Student: The target is a bacterial SRPBCC domain-containing protein: MLAKISIATLVKKNLLDTWSAYTNPKDIIIWNAASIDWHTTEVTIDFQVGGKFNFRMEAKDGSFGFDFCGTYTQIIPQQLIAYTIDDSRNVIVHFETAEENNTQITIDFEAENQNPLEQQQQGWQAILDNFKKHVENKA

The starting design is a 91-residue minibinder: MPLTPAERRRRTARRAGSPKARAGYDAALSQPPRVLEELLEHLERVPVDGLDIGLAMLQLYVDWVEENPDSEYTTPEARRRAERARRILAR

Predicted structure:
Amino acid sequence: MLAKISIATLVKKNLLDTWSAYTNPKDIIIWNAASIDWHTTEVTIDFQVGGKFNFRMEAKDGSFGFDFCGTYTQIIPQQLIAYTIDDSRNVIVHFETAEENNTQITIDFEAENQNPLEQQQQGWQAILDNFKKHVENKA
Amino acid sequence: MPLTPAERRRRTARRAGSPKARAGYDAALSQPPRVLEELLEHLERVPVDGLDIGLAMLQLYVDWVEENPDSEYTTPEARRRAERARRILAR
Repeated sequence: MLAKISIATLVKKNLLDTWSAYTNPKDIIIWNAASIDWHTTEVTIDFQVGGKFNFRMEAKDGSFGFDFCGTYTQIIPQQLIAYTIDDSRNVIVHFETAEENNTQITIDFEAENQNPLEQQQQGWQAILDNFKKHVENKA
Repeated sequence: MPLTPAERRRRTARRAGSPKARAGYDAALSQPPRVLEELLEHLERVPVDGLDIGLAMLQLYVDWVEENPDSEYTTPEARRRAERARRILAR
């Protein structure tokens, strides 16, 4: 059985804006990176249950890249996105309105077994933190 | 002017110590399990001049394996990957 990891952030934007930025390819291509050394160069999404997504993620110096791919398994607008990554690990993203019309995001995901859990948590959290920064800096 | 191997290793060590290198490493290695293998395969085939981000990731991996010899994640396979990484870093 795969271990499960939970990460979270509070976004100082309302639920609709936060949901839209999380799901819009034009936003995803901007925020889907853990640091300024990386960028996402292509986003394709069929945003429906059974639909697939592919994010091409690359180091900016060309040293390497990889595809992050999966299939949506559940979508509840402005509340929940669930998907299975191509390596069969399940992910659930939760959206909730919080105080002051902010948005709480929690992501629960299955860990892979080759790397320490803390390292995996920190990597996923870094991307989520970049998402928060992106949404809060939008007009 | 290309860096000497020693100069490149020193620059790699400096970058590997940065927060941005740590964040990229953690994020990339927590994705599909094959990301590290694909990085090794790629860098084994190409000149490494200018590929600082990938080299810093290999350095972070080698450092982790050396610092954690008794970890459940320091398998024989992880040690073999670290050896491959060391060879790339030494070129």

Where do they meet?

Tutor: The binder's second helix lies against target residues including Q120, G123, W124 and I127. Its third meets the target's F64 and F66, its fourth touches the loop around D61, and a later binder loop covers N113 to P116. All structures and binding outcomes here are computed, not measured.

Student: What does the candidate K20R/E38R do?

Tutor: It is much less likely to bind, by the model. The binder's K20, in helix 2, forms a salt bridge with the target's D37, while E38, in helix 3, has no stable contact. Arginine preserves the charge at 20 and reverses it at 38, but the candidate cannot be placed reliably, so the cause is unclear.

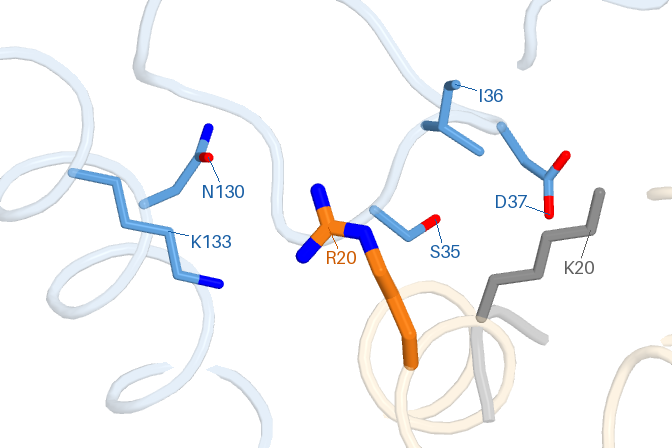
K20R near the target's S35, I36 and D37, with the old side chain gray, the new one orange and target residues blue. Only one of the repeated predictions is pictured each time, with dashes for its possible hydrogen bonds; a bond that most other predictions lack is treated as absent in the text.

Student: And A28M/Y73W?

Tutor: That is a predicted loss. Methionine in helix 2 adds the target's M57 to alanine's partners, W38 and F66, and tryptophan in the binder's loop extends tyrosine's reach to the target's L117. However, the binder's A27 leaves I127 and its Q31 leaves F68. The extra bulk may disturb neighboring packing.

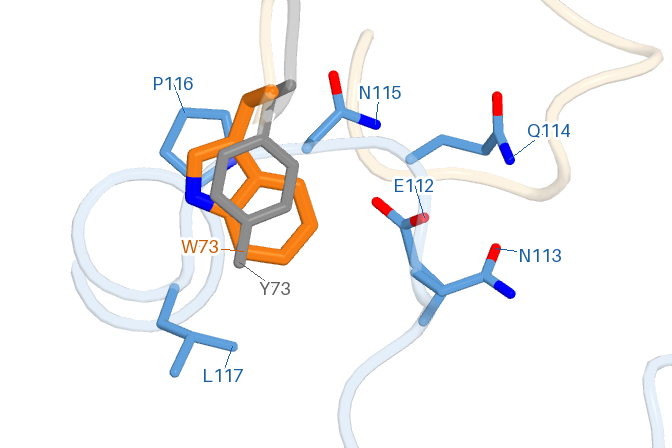
Y73W beside target residues E112 to L117.

Student: What about Q31D/R81V?

Tutor: The predicted loss is large, and no dependable complex emerges. The binder's Q31, in helix 2, rests on the target's F66 and F68, whereas R81, in helix 5, has no lasting contact. A short, charged aspartate plausibly suits those rings poorly, though either mutation could contribute.

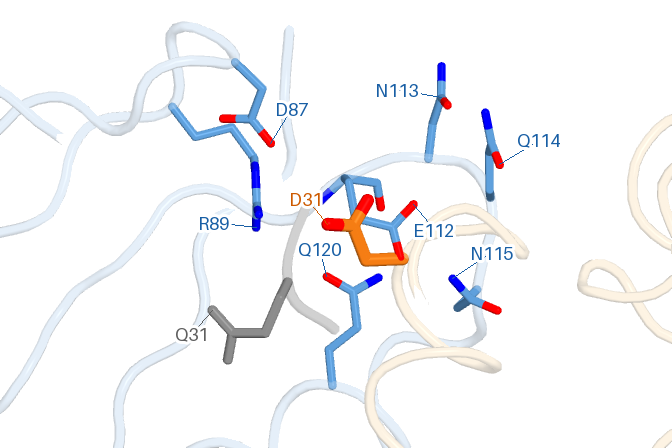
Q31D overlaid on the earlier design's pose, near the target's D87, R89 and Q120.

Student: How does Y25S/S30W fare?

Tutor: Binding becomes far less likely in the model, which finds no convincing arrangement. In helix 2, Y25 only grazes the target's Q119, but S30 sits against Q120 and hydrogen bonds with R89 and W124. Tryptophan may be too large for that space.

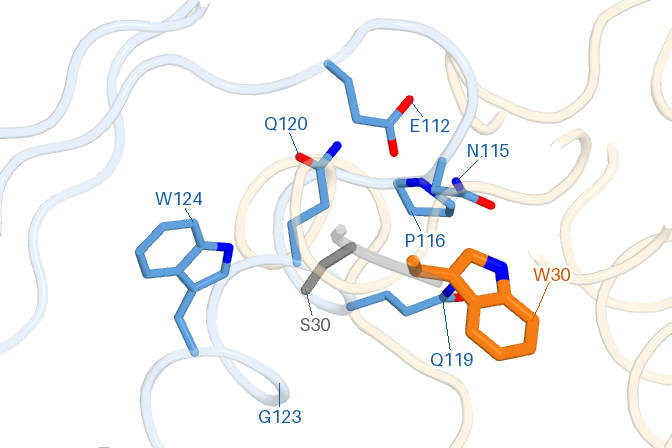
S30W overlaid on the earlier design's pose, near the target's Q120, G123 and W124.

Student: What happens with K20A/L29I?

Tutor: It gives a predicted gain and becomes the working design. Alanine gives up lysine's contact with the target's I36 and salt bridge with D37, retaining the backbone hydrogen bond to S35. Isoleucine, also in helix 2, keeps leucine's backbone bond to the target's N115 and adds packing there. The credit cannot be divided, but that salt bridge appears dispensable.

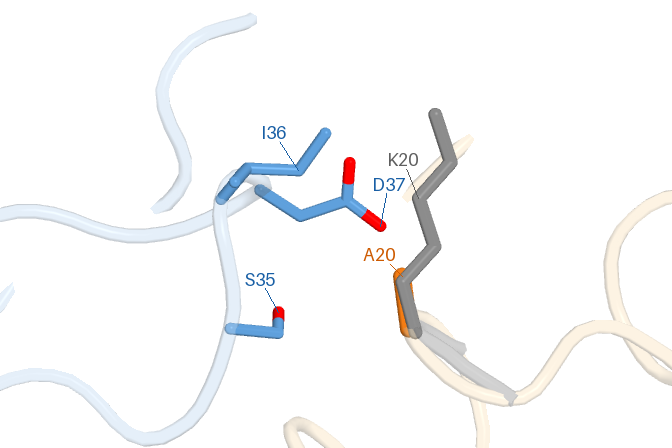
K20A beside the target's S35, I36 and D37.

Student: What does R15P/S30H do to that design?

Tutor: It brings a large predicted loss. Proline removes helix 1's salt bridge to the target's D37 and may distort the helix. Serine 30 has a backbone bond to the target's R89 and packs against E112 and Q120, while histidine merely brushes the site.

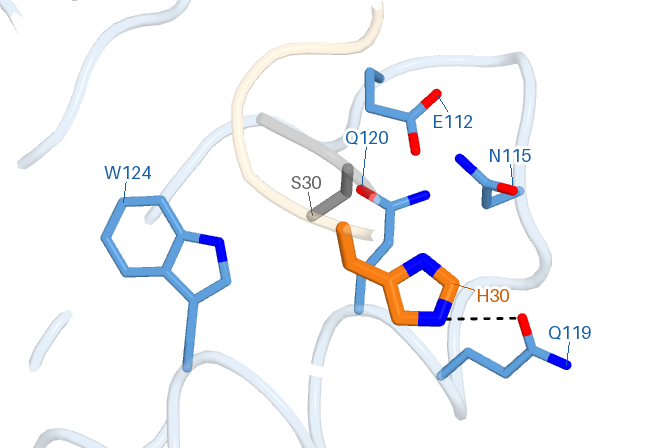
S30H near the target's E112, Q120 and W124.

Student: And A23G/S30N?

Tutor: This candidate is much less likely to bind, by the model. Glycine in helix 2 nearly loses alanine's contact with the target's A34. Asparagine keeps the R89 bond and adds one to the target's Q120 backbone, but the binder's A27 comes off G123. Crowding or glycine's flexibility could be loosening the helix.

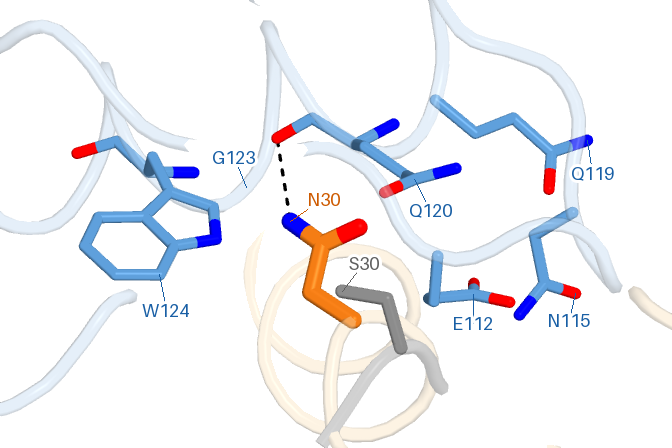
S30N near the target's Q120, G123 and W124.

Student: What about Q31L/H42Y?

Tutor: The model predicts a large loss, with the binder shifting position. Leucine leaves glutamine's partners, the target's F66 and F68, and forms a backbone bond to N115. Tyrosine in helix 3 presses on the target's S63, which histidine hardly reaches. Helix 2 loses contacts with S35, A34 and F66, but which mutation drives the shift is uncertain.

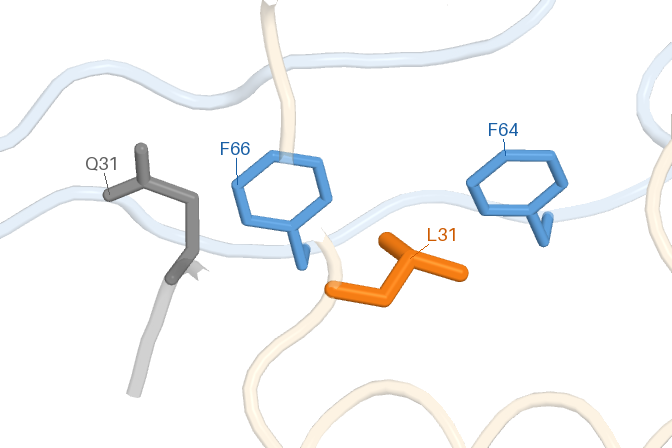
Q31L near the target's F64 and F66, with the old binder overlaid on the new pose.

Student: How does D52N/Y73K turn out?

Tutor: Binding is far less likely in the prediction. In helix 4, asparagine touches the target's S63 but drops aspartate's backbone bond to D61. Lysine bonds to the target's N113 backbone but no longer packs on N113 and Q114. A flexible chain may cover this loop less well than tyrosine's flat ring.

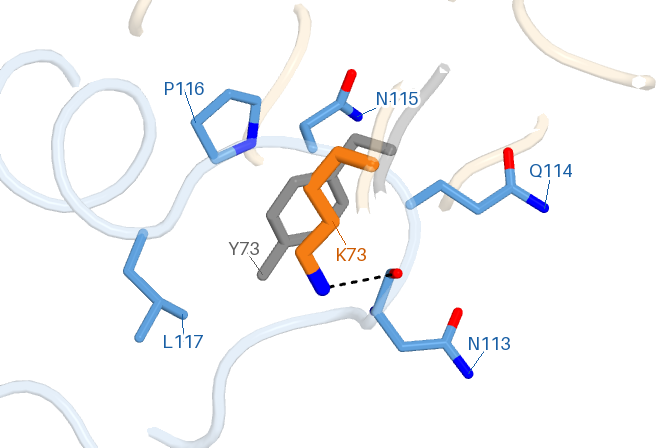
Y73K beside target residues N113 to L117.

Student: And A20S/V35I?

Tutor: Predicted binding is about unchanged, so neither mutation is kept. Serine adds hydrogen bonds to the target's S35 and D37, and isoleucine in helix 3 meets F64 and F66 just as valine does. The new bonds may simply replace bonds to water.

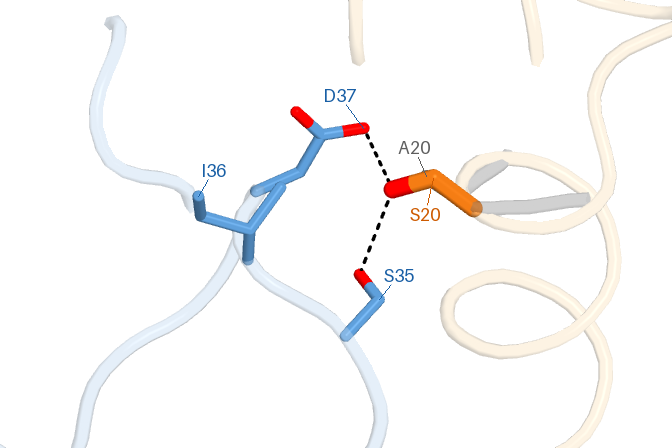
A20S beside the target's S35, I36 and D37.

Student: What does P32G/E38Y do?

Tutor: It makes no real predicted difference. Glycine, like proline in this binder loop, only skims the target's D87 and R89, and tyrosine touches F64 as glutamate now does. The binder gains a backbone bond from Q31 to R89 but loses one from I29 to N115.

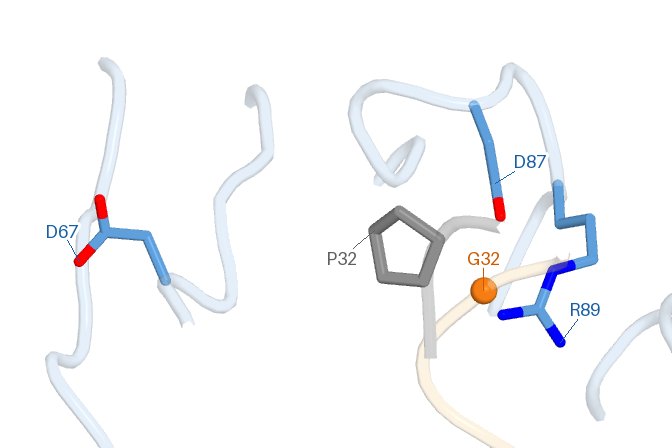
P32G near the target's D67, D87 and R89.

Student: What about D26N/L39F?

Tutor: It is about as likely to bind, by the model. Asparagine in helix 2 keeps aspartate's packing on the target's Q119 and Q122 and adds a hydrogen bond to Q122. Phenylalanine in helix 3 meets F64, like leucine. Meanwhile, the binder's A28 and Q31 lose aromatic contacts, possibly offsetting any benefit.

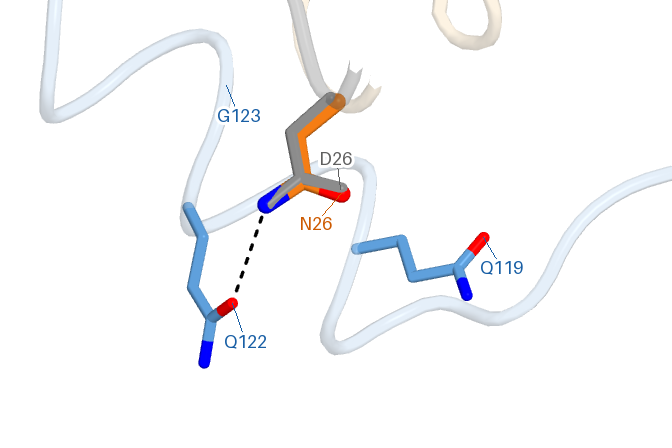
D26N beside the target's Q119, Q122 and G123.

Student: And D26N/P32S?

Tutor: This is a predicted gain, and both mutations join K20A/L29I in the working design. Asparagine again bonds to the target's Q122. Serine packs on the target's F66, where proline has only glancing contacts elsewhere. Q31 gains the backbone bond to R89, and I29 loses its bond to N115. Because D26N also appears in a neutral candidate, its bond does not guarantee a gain.

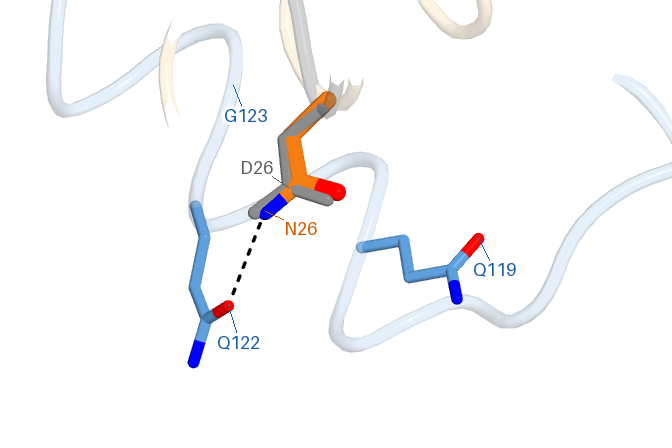
D26N with the target's Q119, Q122 and G123.

Student: How does S30L/D52R compare with that?

Tutor: It is much less likely to bind, by the model. Leucine packs on the target's N115, Q119 and Q120 but loses the backbone bonds to R89 and W124, and the binder's R15 loses its salt bridge. Arginine retains the backbone bond to the target's D61, which points suspicion toward bulk at 30.

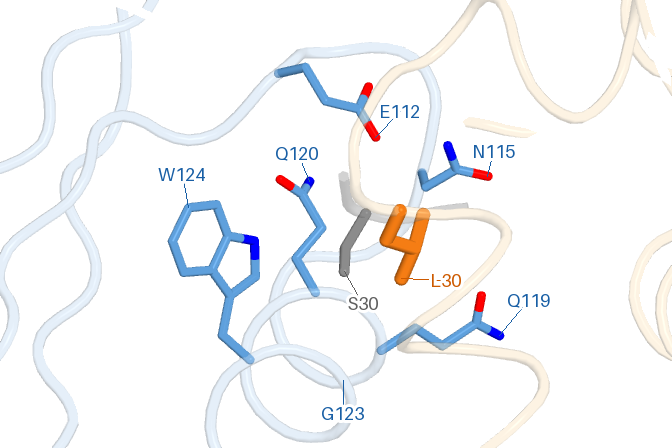
S30L near the target's N115, Q119, Q120 and W124.

Student: What happens with I53E/G54N?

Tutor: The result is a predicted loss. In helix 4, isoleucine nestles among the target's D37, W38, A59 and D61. Glutamate bonds to W38 but puts negative charge beside D37, probably causing repulsion. Asparagine replaces glycine's backbone bond to the target's S63 with a side-chain bond.

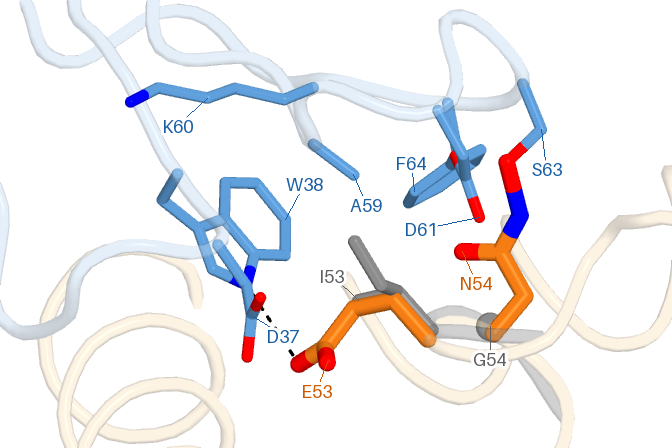
I53E/G54N near the target's D37, W38, A59, D61 and S63.

Student: And Y25F/A27K?

Tutor: The model makes it less likely to bind. Phenylalanine, like tyrosine, scarcely reaches the target's Q119. Lysine adds the target's A34 and M57 to alanine's partners, G123 and I127, but the binder's A28 leaves W38 and its V35 leaves F66. A long, charged chain may fit this nonpolar spot badly.

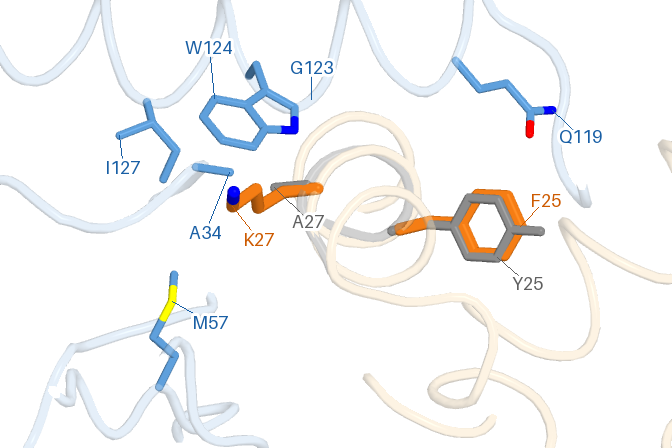
Y25F/A27K near the target's A34, M57, Q119, G123 and I127.

Student: What about Q31L/W64R?

Tutor: Predicted binding stays roughly level. Leucine keeps glutamine's contacts with the target's M57, F66, F68 and R89, and adds W124 and I127. Arginine in helix 4 retains tryptophan's contact with the target's P116 and bonds to N115 and Q119, while the binder's V35 leaves F66. Leucine can thus fit at 31, so its earlier loss may reflect H42Y or the different background.

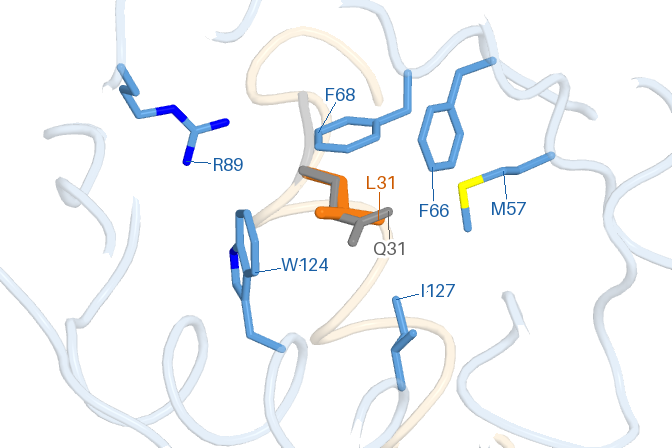
Q31L among the target's M57, F66, F68, W124 and I127.

Student: How does A27E/S32A fare?

Tutor: It comes out as a predicted loss. Glutamate bonds to the target's A34 backbone but gives up G123. Alanine at 32 still touches F66, yet the binder loses its Q31 bond to R89 and its V35 contact with F66. As with lysine, size or charge at 27 may be responsible.

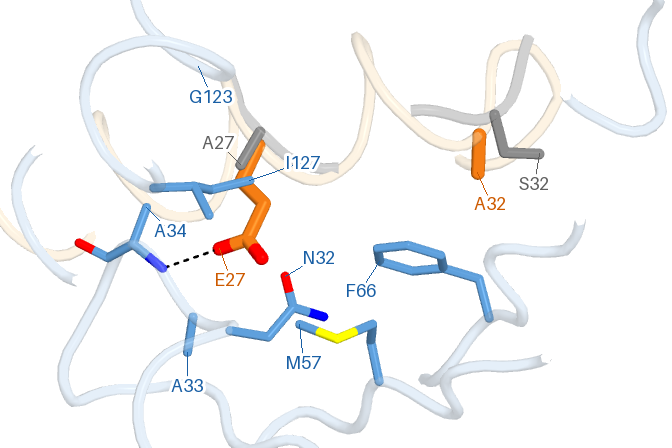
A27E/S32A near the target's A34, F66, G123 and I127.

Student: And I29L/L51N?

Tutor: There is little predicted change. Leucine keeps isoleucine's contact with the target's N115 but not Q119, and asparagine in the binder's loop touches S63 as leucine does. Both positions seem fairly tolerant.

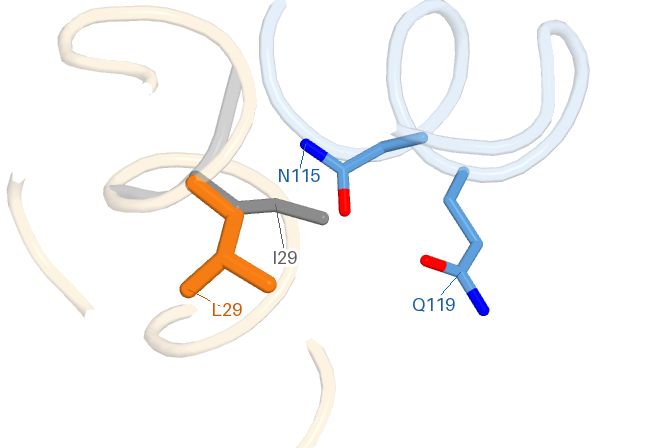
I29L beside the target's N115 and Q119.

Student: Which design is best overall?

Tutor: The working design, K20A/D26N/L29I/P32S, has a confidently modelled interface and is more likely to bind than the start, by the model: MPLTPAERRRRTARRAGSPAARAGYNAAISQSPRVLEELLEHLERVPVDGLDIGLAMLQLYVDWVEENPDSEYTTPEARRRAERARRILAR

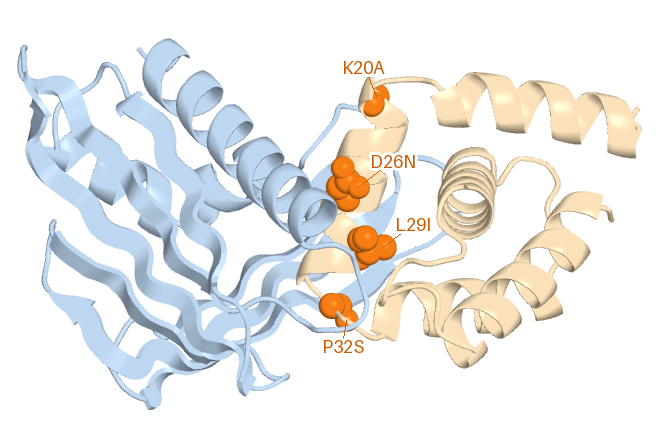
The final complex, with the target pale blue, the binder pale orange and side chains differing from the start as orange spheres.

Student: What does this target want from a binder?

Tutor: Mutations come in pairs, so single-position preferences are inferences. The predictions favor a closely seated helix 2, with small alanines at binder positions 23, 27 and 28, serine at 30 near the target's R89 and W124, and an uncharged residue at 31 against F66 and F68. Around that core they favor A20 with I29, and N26 with S32.

They also favor nonpolar side chains at 35 and 39 on the target's F64, isoleucine at 53 beside W38, tyrosine at 73 over N113 to P116, and keeping R15 paired with D37 and the backbone bonds to D61 and S63. They disfavor larger residues at 27, 28 and 30, and negative charge at 27, 31 or 53. Added contacts tend not to help when neighboring ones are lost.